Target: SMP-30/gluconolactonase/LRE family protein from Enterobacterales, in the stretch shown, which may be one domain of it: ANQLGEGPCWHGPEQALYWVDALAPAVHRLDAAGNHDHWVMPEIIGSFVFRRGGGLVGALKTGFATIDLADGAVHTIV
Starting binder, a nanobody, with both chains numbered sequentially as shown: QVQLVESGGGLVQTGDSLRLSCAASGRTYSISLMGWFRQAPGKERELVAAILRYDSNTYYADFAKGRFTISRDNAKNMLYLRMSSLKPEDTAVYYCAAIPSTDSPGPGRTQDYWGQGTQVTVSS

Predicted structure:
């Protein structure tokens, strides 16, 4: 689907589904075969898009941020 | 601490409809997403459809779009997959899965829950 940031969102290059877990809060990834990863976030992410070079850009209450999926690092965009 | 039990599978003809059910019990309030997977003999398991626990947003694999509908009833802790226009290539064991909300970092740290599966066989 083309609903950016609401999840679940499919990422074709990875063949994986992403969504935001408001309870944790976290970002989850589940590939087509059922392999699951997640990244605990410092706050709820309202929406996200996939970055061309990897990772995400997410909407936080404090502003937009990049999310590095190698380690879950969150960097605010000024 | 979540148990999932699928039902509703069976032998049907090409073109038939079938509704699968998945009953969830235990600590279901902690689930973030539920979904259906399937696995045909000799093939890798594949995601069919998914739905958020507390939102109406859904995902469908390309082969399922227009033919399958995922839905849930949170009051009854049920997940459904309504399958229509069934084809022989839909023959598979269908599994219900639940992905918990978690504060545990890193891959492989999440305990995902899976049902035992229900067989769907579509004859030509």
């Amino acid at each position: 689907a083309n609903q950016l940031g609401e999840g679940p969102c499919w990422h074709g290059p990875e063949q994986a589904l992403y969504w935001v877990d408001a309870l944790a809060p976290a970002v989850h990834r589940l590939d087509a075969a059922g392999n699951h990863d997640h990244w605990v976030m410092p706050e709820i992410i309202g929406s996200f898009v996939f970055r061309r070079g990897g990772g995400l850009v997410g909407a936080l209450k404090t502003g937009f941020a990049t999310i590095d999926l190698a380690d879950g690092a969150v960097h605010t965009i000024v | 601490q979540v148990q999932l039990v699928e039902s509703g599978g069976g032998l049907v003809q090409t073109g038939d409809s079938l509704r699968l059910s998945c009953a969830a019990s235990g600590r279901t309030y902690s689930i973030s997403l539920m979904g259906w997977f399937r696995q045909a003999p000799g093939k890798e398991r594949e995601l069919v459809a998914a739905i958020l626990r507390y939102d109406s947003n859904t995902y469908y694999a390309d082969f399922a779009k227009g033919r399958f509908t995922i839905s849930r009833d949170n009051a009854k802790n049920m997940l459904y997959l309504r399958m229509s226009s069934l084809k022989p290539e839909d023959t598979a064991v269908y599994y219900c899965a639940a992905i918990p909300s978690t504060d545990s970092p890193g891959p492989g740290r999440t305990q995902d829950y899976w049902g035992q599966g229900t067989q769907v066989t579509v004859s030509s």

All structures and outcomes described here were computed, with each effect judged at the binding interface of a predicted structure; none was measured.

The first design carried Ile99Met, a swap in CDR3 of the binder. It was evaluated for its effect on binding to the target, and the predicted call was favorable. Ile99 had packed against the target's Trp19, Leu30 and His36, and Met99 kept all three contacts. Nearby, the binder's Pro107 newly packed on the target's Trp39 and Asp71, and Gly108 formed a backbone-to-backbone hydrogen bond with His38. The longer, more flexible methionine may have suited this mixed hydrophobic and aromatic patch better than branched isoleucine. Ile99Met was carried forward.

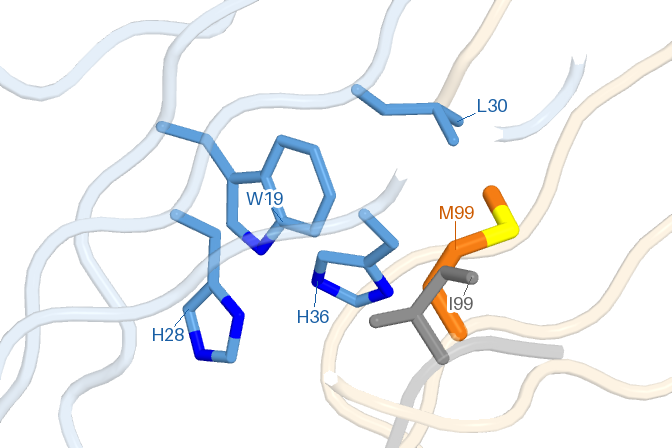
Close-up of Ile99Met with the target's Trp19, His28, Leu30 and His36; the old side chain is gray, the new one orange and the target's residues blue. Each close-up shows one of several predicted models, with close polar atoms joined by dashes; the text follows the consensus of the predictions, so the two can differ.

The next design added Ser101Asn, also in CDR3. The predicted grip of this variant on the target loosened. Ser101 had made a hydrogen bond to the target's Asp21 and packed on Leu23, both in a loop. Asn101 still packed on Asp21, but the hydrogen bond and the Leu23 contact were gone. A new contact between the binder's Arg109 and the target's His36 did not make up for this in the prediction. The larger amide probably fitted this small polar site less well than serine's short hydroxyl side chain. Ser101 was kept.

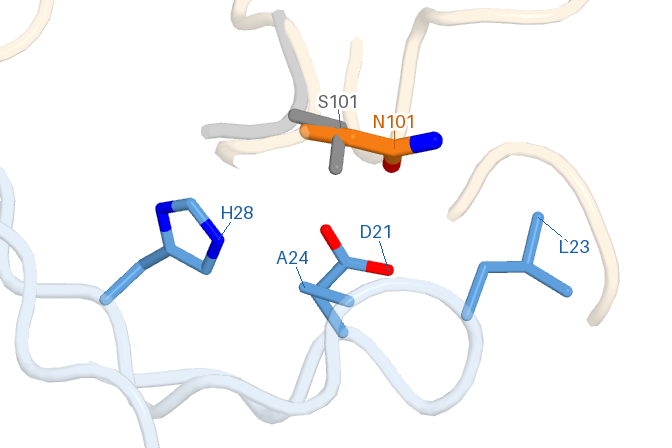
Close-up of Ser101Asn with the target's Asp21, Leu23, Ala24 and His28.

Asp112Asn, near the end of CDR3, was tried next. It would seem that this swap left predicted affinity for the target higher. Asp112 had hydrogen-bonded to the target's His36 and packed on it. Asn112 kept both interactions, and its side chain added a hydrogen bond to the backbone of Gly34. Elsewhere, the binder's Tyr54 gained a contact with Ala22, while Ser32 lost its packing on Asp21 and Asn57 lost a hydrogen bond to Glu6. A neutral amide may suit this strand edge better than a charged carboxylate, since it can both give and accept hydrogen bonds. Asp112Asn joined Ile99Met in the best design so far.

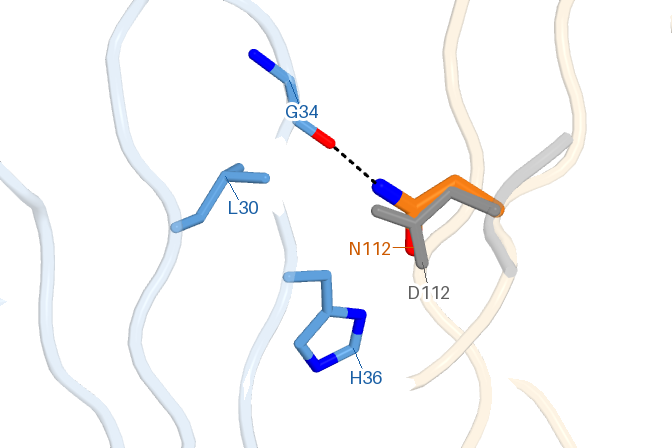
Close-up of Asp112Asn with the target's Leu30, Gly34 and His36.

Tyr59Asn changed a CDR2 residue. Predicted binding by this variant trailed that of the best design so far. Tyr59 had packed on the target's Pro8, Trp10 and Leu17; Asn59 still touched Pro8 and Leu17 but no longer reached Trp10. Contacts from the binder's Phe37, Arg45 and Tyr54 to the target's alanines at 32, 33 and 22 were also lost, while Thr102 and Arg109 gained contacts with His38 and Asn35. The likely reason is that a small polar side chain is a poor replacement for an aromatic ring on a hydrophobic surface. Tyr59 stayed.

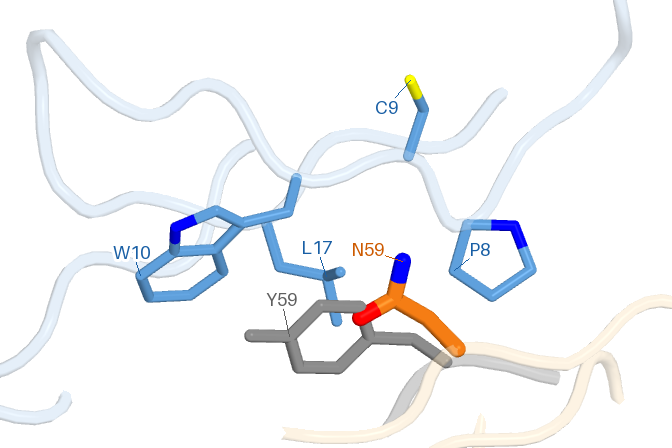
Close-up of Tyr59Asn with the target's Pro8, Cys9, Trp10 and Leu17.

Thr102Pro, in CDR3, came next. In the model, this swap rendered the binder no more or less sticky toward the target. Thr102 had used its backbone to hydrogen-bond with the target's Asp21, and it had packed on His38. Pro102 lost the hydrogen bond but kept the His38 contact and added packing on Ala24, Ala26 and Val40. The new hydrophobic contacts may have roughly paid for the lost polar one. Thr102 was retained, as the swap offered no predicted gain.

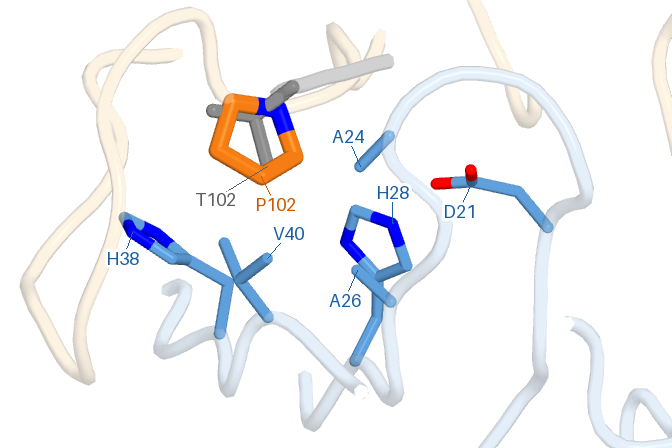
Close-up of Thr102Pro with the target's Asp21, Ala24, Ala26, His28, His38 and Val40.

Arg109Trp replaced a charged CDR3 residue with a large aromatic one. It was evaluated for its effect on binding to the target, and the predicted call was strongly unfavorable. Arg109 had formed a salt bridge with the target's Asp37. With Trp109, the prediction no longer settled on a reliable placement of the binder, so no replacement contacts can be described. Tryptophan has no charge with which to answer Asp37, and that loss is a plausible cause. The arginine was kept.

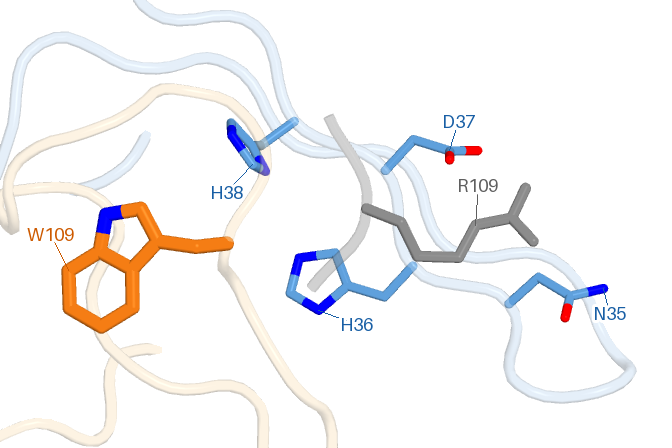
Arg109Trp laid onto the earlier design's pose, with the target's Asn35, His36, Asp37 and His38.

Tyr54Leu altered CDR2. The predicted grip of this variant on the target loosened. Tyr54 had packed on the target's Ala22 and Leu23, whereas Leu54 touched only Leu23. Around it, the binder's Phe37 lost its contact with Ala32, and Asn57 exchanged a side-chain hydrogen bond to the backbone of Gly7 for simple packing. Thr102 gained a hydrogen bond to His38, without restoring the predicted binding. Leucine's smaller side chain probably covered less of the target's loop than the tyrosine ring did. Tyr54 remained in place.

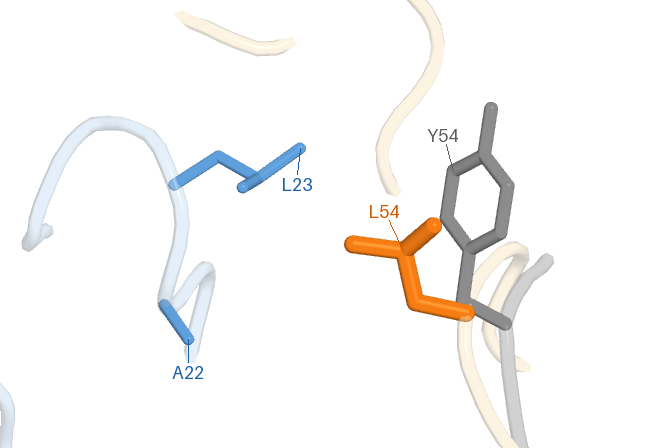
Close-up of Tyr54Leu with the target's Ala22 and Leu23.

Leu52Phe, another CDR2 swap, enlarged a hydrophobic side chain. It would seem that it left predicted affinity for the target lower. Leu52 had packed on the target's Pro8 and Trp19. Phe52 kept both and added contacts with Glu6 and Gly7, yet the binder's Tyr54 lost its packing on Ala22 and Leu23, and the backbone of Thr102 lost its hydrogen bond to Asp21. The bulkier ring may have gained its own contacts at the expense of its neighbors'. Leu52 was kept.

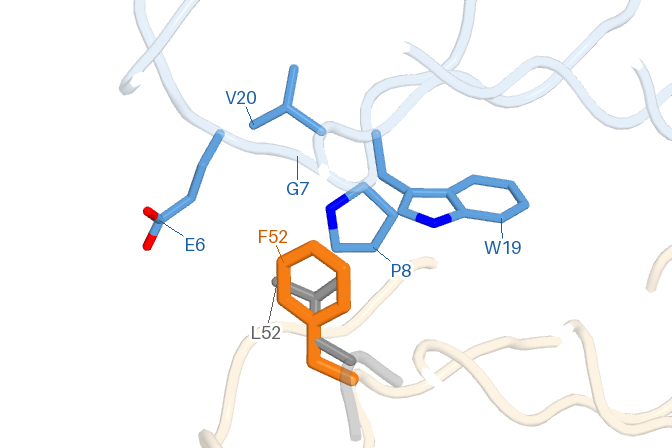
Close-up of Leu52Phe with the target's Glu6, Gly7, Pro8, Trp19 and Val20.

Pro107Ala trimmed a residue in CDR3. Predicted binding by this variant resembled that of the best design so far. Pro107 had packed on the target's Trp39 and Asp71; Ala107 kept only the Trp39 contact. The neighboring Gly106 gained a backbone-to-backbone hydrogen bond with Val40, which may have offset the loss. Pro107 was retained.

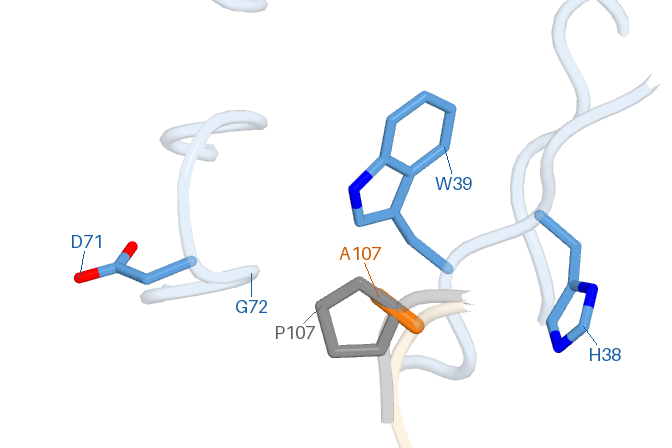
Close-up of Pro107Ala with the target's His38, Trp39, Asp71 and Gly72.

Asn112Gly returned to the position changed earlier and removed its side chain. In the model, this swap rendered the binder less sticky toward the target. Asn112 had hydrogen-bonded to His36 and to the backbone of Gly34, as well as packing on His36. Gly112 held no lasting contact with the target. New packing by the binder's Ser32 on Asp21 and by Pro100 on His36 did not compensate in the prediction. The simplest inference is that glycine has no side chain to make the lost hydrogen bonds. Asn112 stayed.

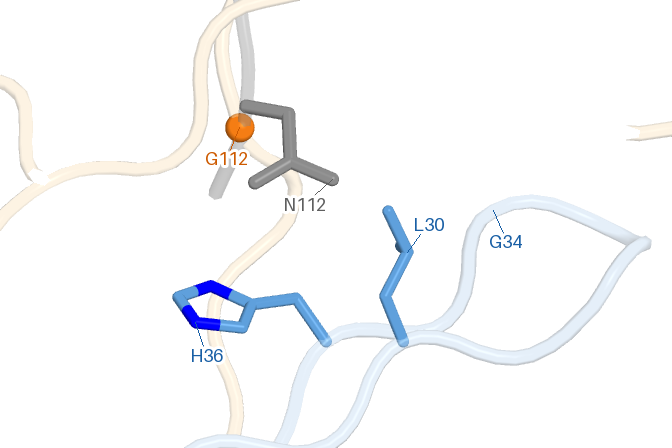
Close-up of Asn112Gly with the target's Leu30, Gly34 and His36.

Asp103Glu lengthened an acidic CDR3 side chain while keeping its charge. It was evaluated for its effect on binding to the target, and the predicted call was neutral. Asp103 had made only marginal contact with the target's Ala24 and Val40, and Glu103 made no steady contact at all. Little was therefore at stake at this position, which probably explains the flat result. Asp103 was left as it was.

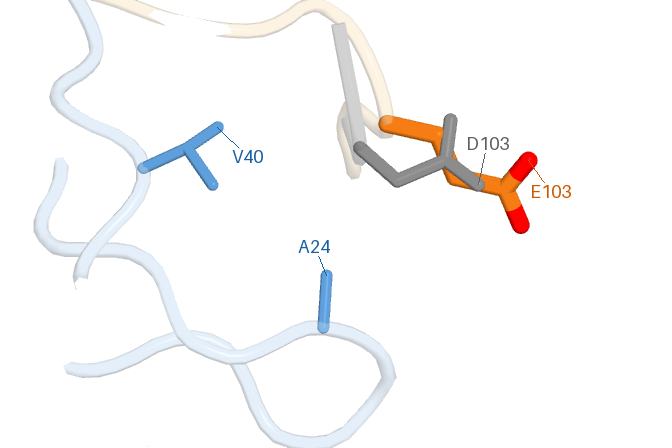
Close-up of Asp103Glu with the target's Ala24 and Val40.

Pro100His, in CDR3, followed. The predicted grip of this variant on the target loosened by a large margin. The direct contacts do not explain this: both Pro100 and His100 only grazed the target's His28 and His36. The variant even gained a backbone hydrogen bond from Gly106 to His38 and packing by Arg109 on Asn35. One possibility, which the contacts cannot confirm, is that losing proline's rigidity unsettled the loop. Pro100 was kept.

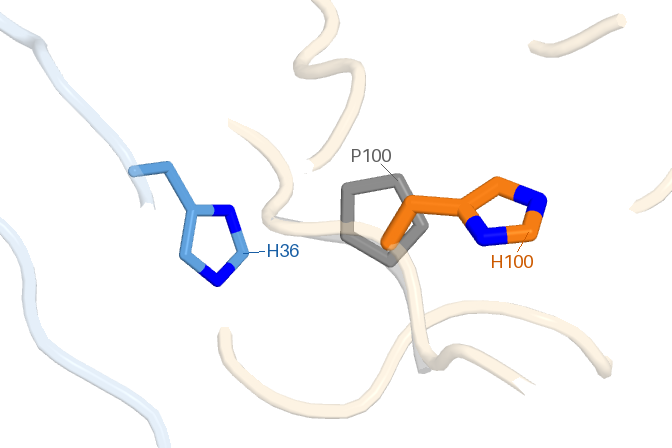
Close-up of Pro100His with the target's His36.

Ser104Arg put a long, positively charged side chain in CDR3. It would seem that it left predicted affinity for the target where it was. Ser104 had lain at the margin of the interface, lightly touching His38 and Val40, and Arg104 did the same. The added length and charge apparently found no useful partner on the target. Ser104 remained.

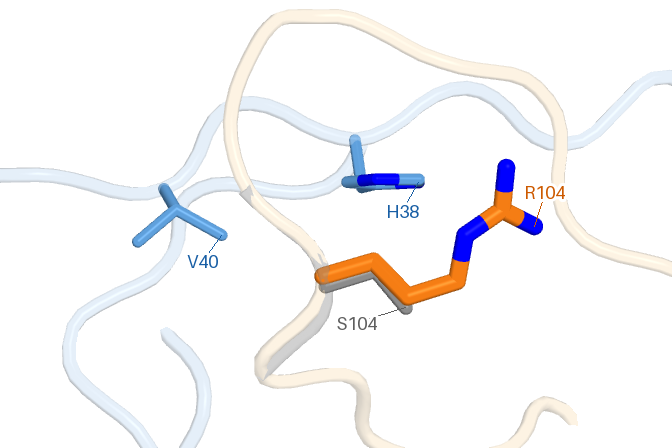
Close-up of Ser104Arg with the target's His38 and Val40.

Tyr59Phe revisited CDR2, removing only the hydroxyl group from the ring. Predicted binding by this variant resembled that of the best design so far. Phe59 packed on the target's Pro8, Trp10 and Leu17, exactly as Tyr59 had. Since the asparagine variant lost Trp10 and was predicted to bind less well, the aromatic ring seems to matter here more than the hydroxyl. Tyr59 was retained.

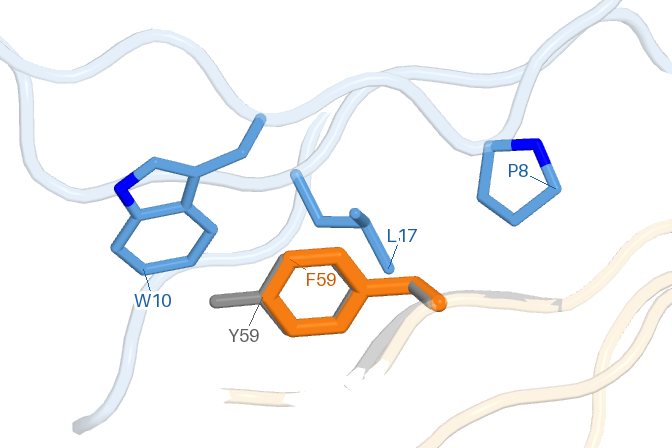
Close-up of Tyr59Phe with the target's Pro8, Trp10 and Leu17.

Leu33Ile, in CDR1, exchanged one hydrophobic residue for another of the same size. In the model, this swap rendered the binder less sticky toward the target. Both side chains packed on Pro8 and Trp19, so the residue's own contacts do not account for the result. Farther off, Phe37 lost its contact with Ala32, and Asn57 lost its side-chain hydrogen bond to the backbone of Gly7, although it now packed there. Isoleucine's different branching may have shifted the fit slightly. Leu33 was kept.

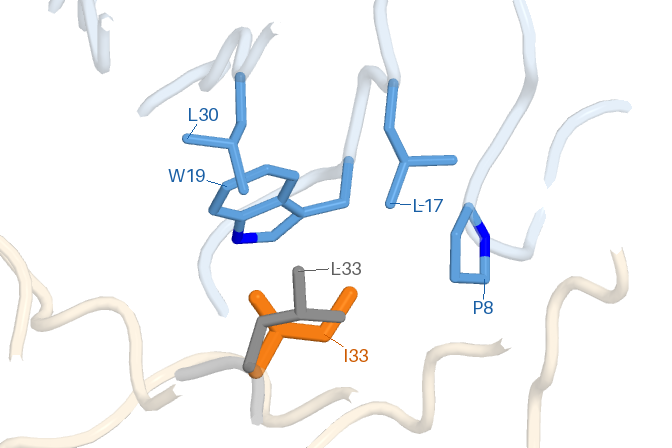
Close-up of Leu33Ile with the target's Pro8, Leu17, Trp19 and Leu30.

Tyr54Trp tested a larger aromatic residue in CDR2. It was evaluated for its effect on binding to the target, and the predicted call was neutral. Tyr54 had packed on Ala22 and Leu23, while Trp54 kept no steady contact with the target. The backbone of Thr102 also lost its hydrogen bond to Asp21, but new hydrogen bonds to His38 came from the Thr102 side chain and the Gly106 backbone. These may have balanced the losses. Tyr54 stayed.

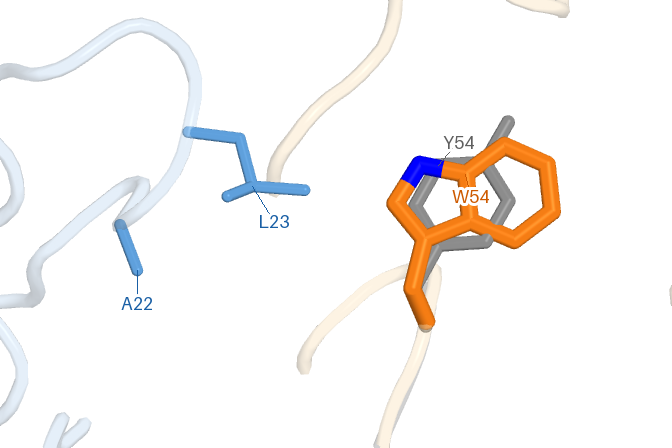
Close-up of Tyr54Trp with the target's Ala22 and Leu23.

Asp55Leu replaced an acidic CDR2 residue with a hydrophobic one. The predicted grip of this variant on the target loosened. Asp55 had sat near the target's Glu6, which carries the same negative charge, and Leu55 only brushed that residue. Removing the like charge might have been expected to help, so repulsion there does not explain the outcome. Thr102 meanwhile traded its backbone hydrogen bond to Asp21 for a side-chain one to His38. A greasy side chain beside a charged glutamate may simply be a poor match. Asp55 was kept.

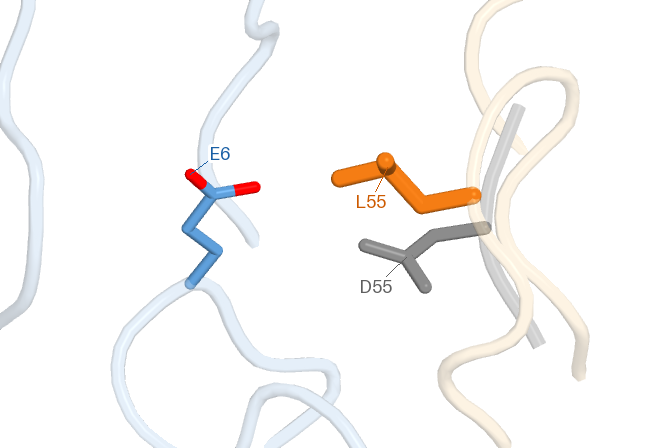
Close-up of Asp55Leu with the target's Glu6.

Asn112Trp placed a large aromatic residue at the end of CDR3. It would seem that this swap left predicted affinity for the target much lower. Asn112 had held His36 and the backbone of Gly34 through hydrogen bonds. With Trp112, the binder could not be placed reliably, leaving no new contacts to interpret. A bulky ring probably does not fit where a compact amide had been. Asn112 was retained.

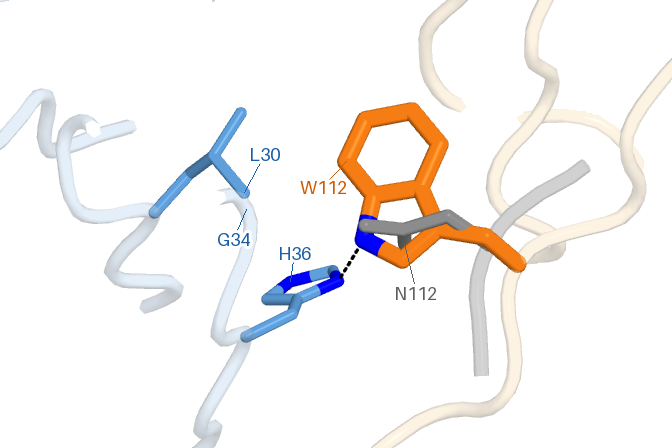
Close-up of Asn112Trp with the target's Leu30, Gly34 and His36.

Asn112Leu tried a hydrophobic side chain close to asparagine in size. Predicted binding by this variant trailed that of the best design so far by a wide margin. Again the model gave no dependable placement, so the hydrogen bonds to His36 and Gly34 had no visible replacement. Leucine cannot form side-chain hydrogen bonds, which suggests that polarity matters here as well as size. Asn112 was kept.

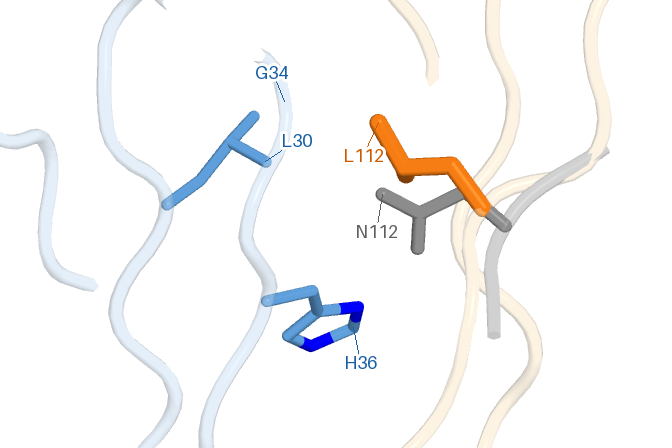
Asn112Leu laid onto the earlier design's pose, with the target's Leu30, Gly34 and His36.

The overall best design was therefore the starting nanobody with Ile99Met + Asp112Asn. It was predicted to bind far better than the start, though its modelled interface carried only moderate confidence.

Final design: QVQLVESGGGLVQTGDSLRLSCAASGRTYSISLMGWFRQAPGKERELVAAILRYDSNTYYADFAKGRFTISRDNAKNMLYLRMSSLKPEDTAVYYCAAMPSTDSPGPGRTQNYWGQGTQVTVSS

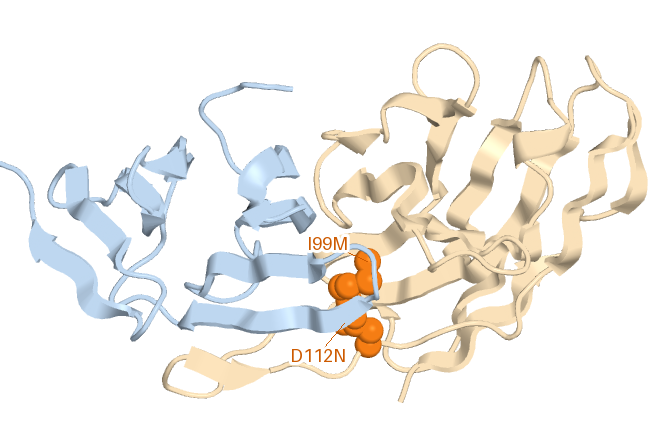
The whole final complex, with the target in pale blue, the binder in pale orange and the side chains that differ from the start as orange spheres.

Taken together, the predictions favored a binder that pairs a hydrophobic center with a few well-placed polar groups. At position 99, a flexible hydrophobic side chain was favored against the target's Trp19, Leu30 and His36, with methionine ahead of isoleucine. Leucine was preferred at positions 33 and 52, beside Pro8 and Trp19; isoleucine at the first and phenylalanine at the second were both predicted to be worse, even though their own contacts were preserved. Position 59 called for an aromatic ring over Pro8, Trp10 and Leu17, with or without a hydroxyl. Position 54 also accepted either aromatic residue tried but not leucine, although tryptophan's lack of steady contact leaves the reason uncertain.

The polar positions were more exacting. Position 112 favored asparagine, whose compact, neutral amide could engage both His36 and the backbone of Gly34. Aspartate and glycine were predicted to be weaker there, and tryptophan and leucine much weaker. Position 101 favored a small hydroxyl side chain near Asp21 and Leu23. Position 109 appeared to need a positive charge facing Asp37, though tryptophan was the only alternative tried. Aspartate at 55 and proline at 100 were also worth keeping, for reasons the contacts do not settle.

Positions 102, 103, 104 and 107 tolerated the single swap tried at each, so they offer room for change but showed no predicted gain. The main things to avoid are large or hydrophobic side chains at 112, loss of the charge at 109, and extra bulk at 52 that may cost neighboring residues their contacts.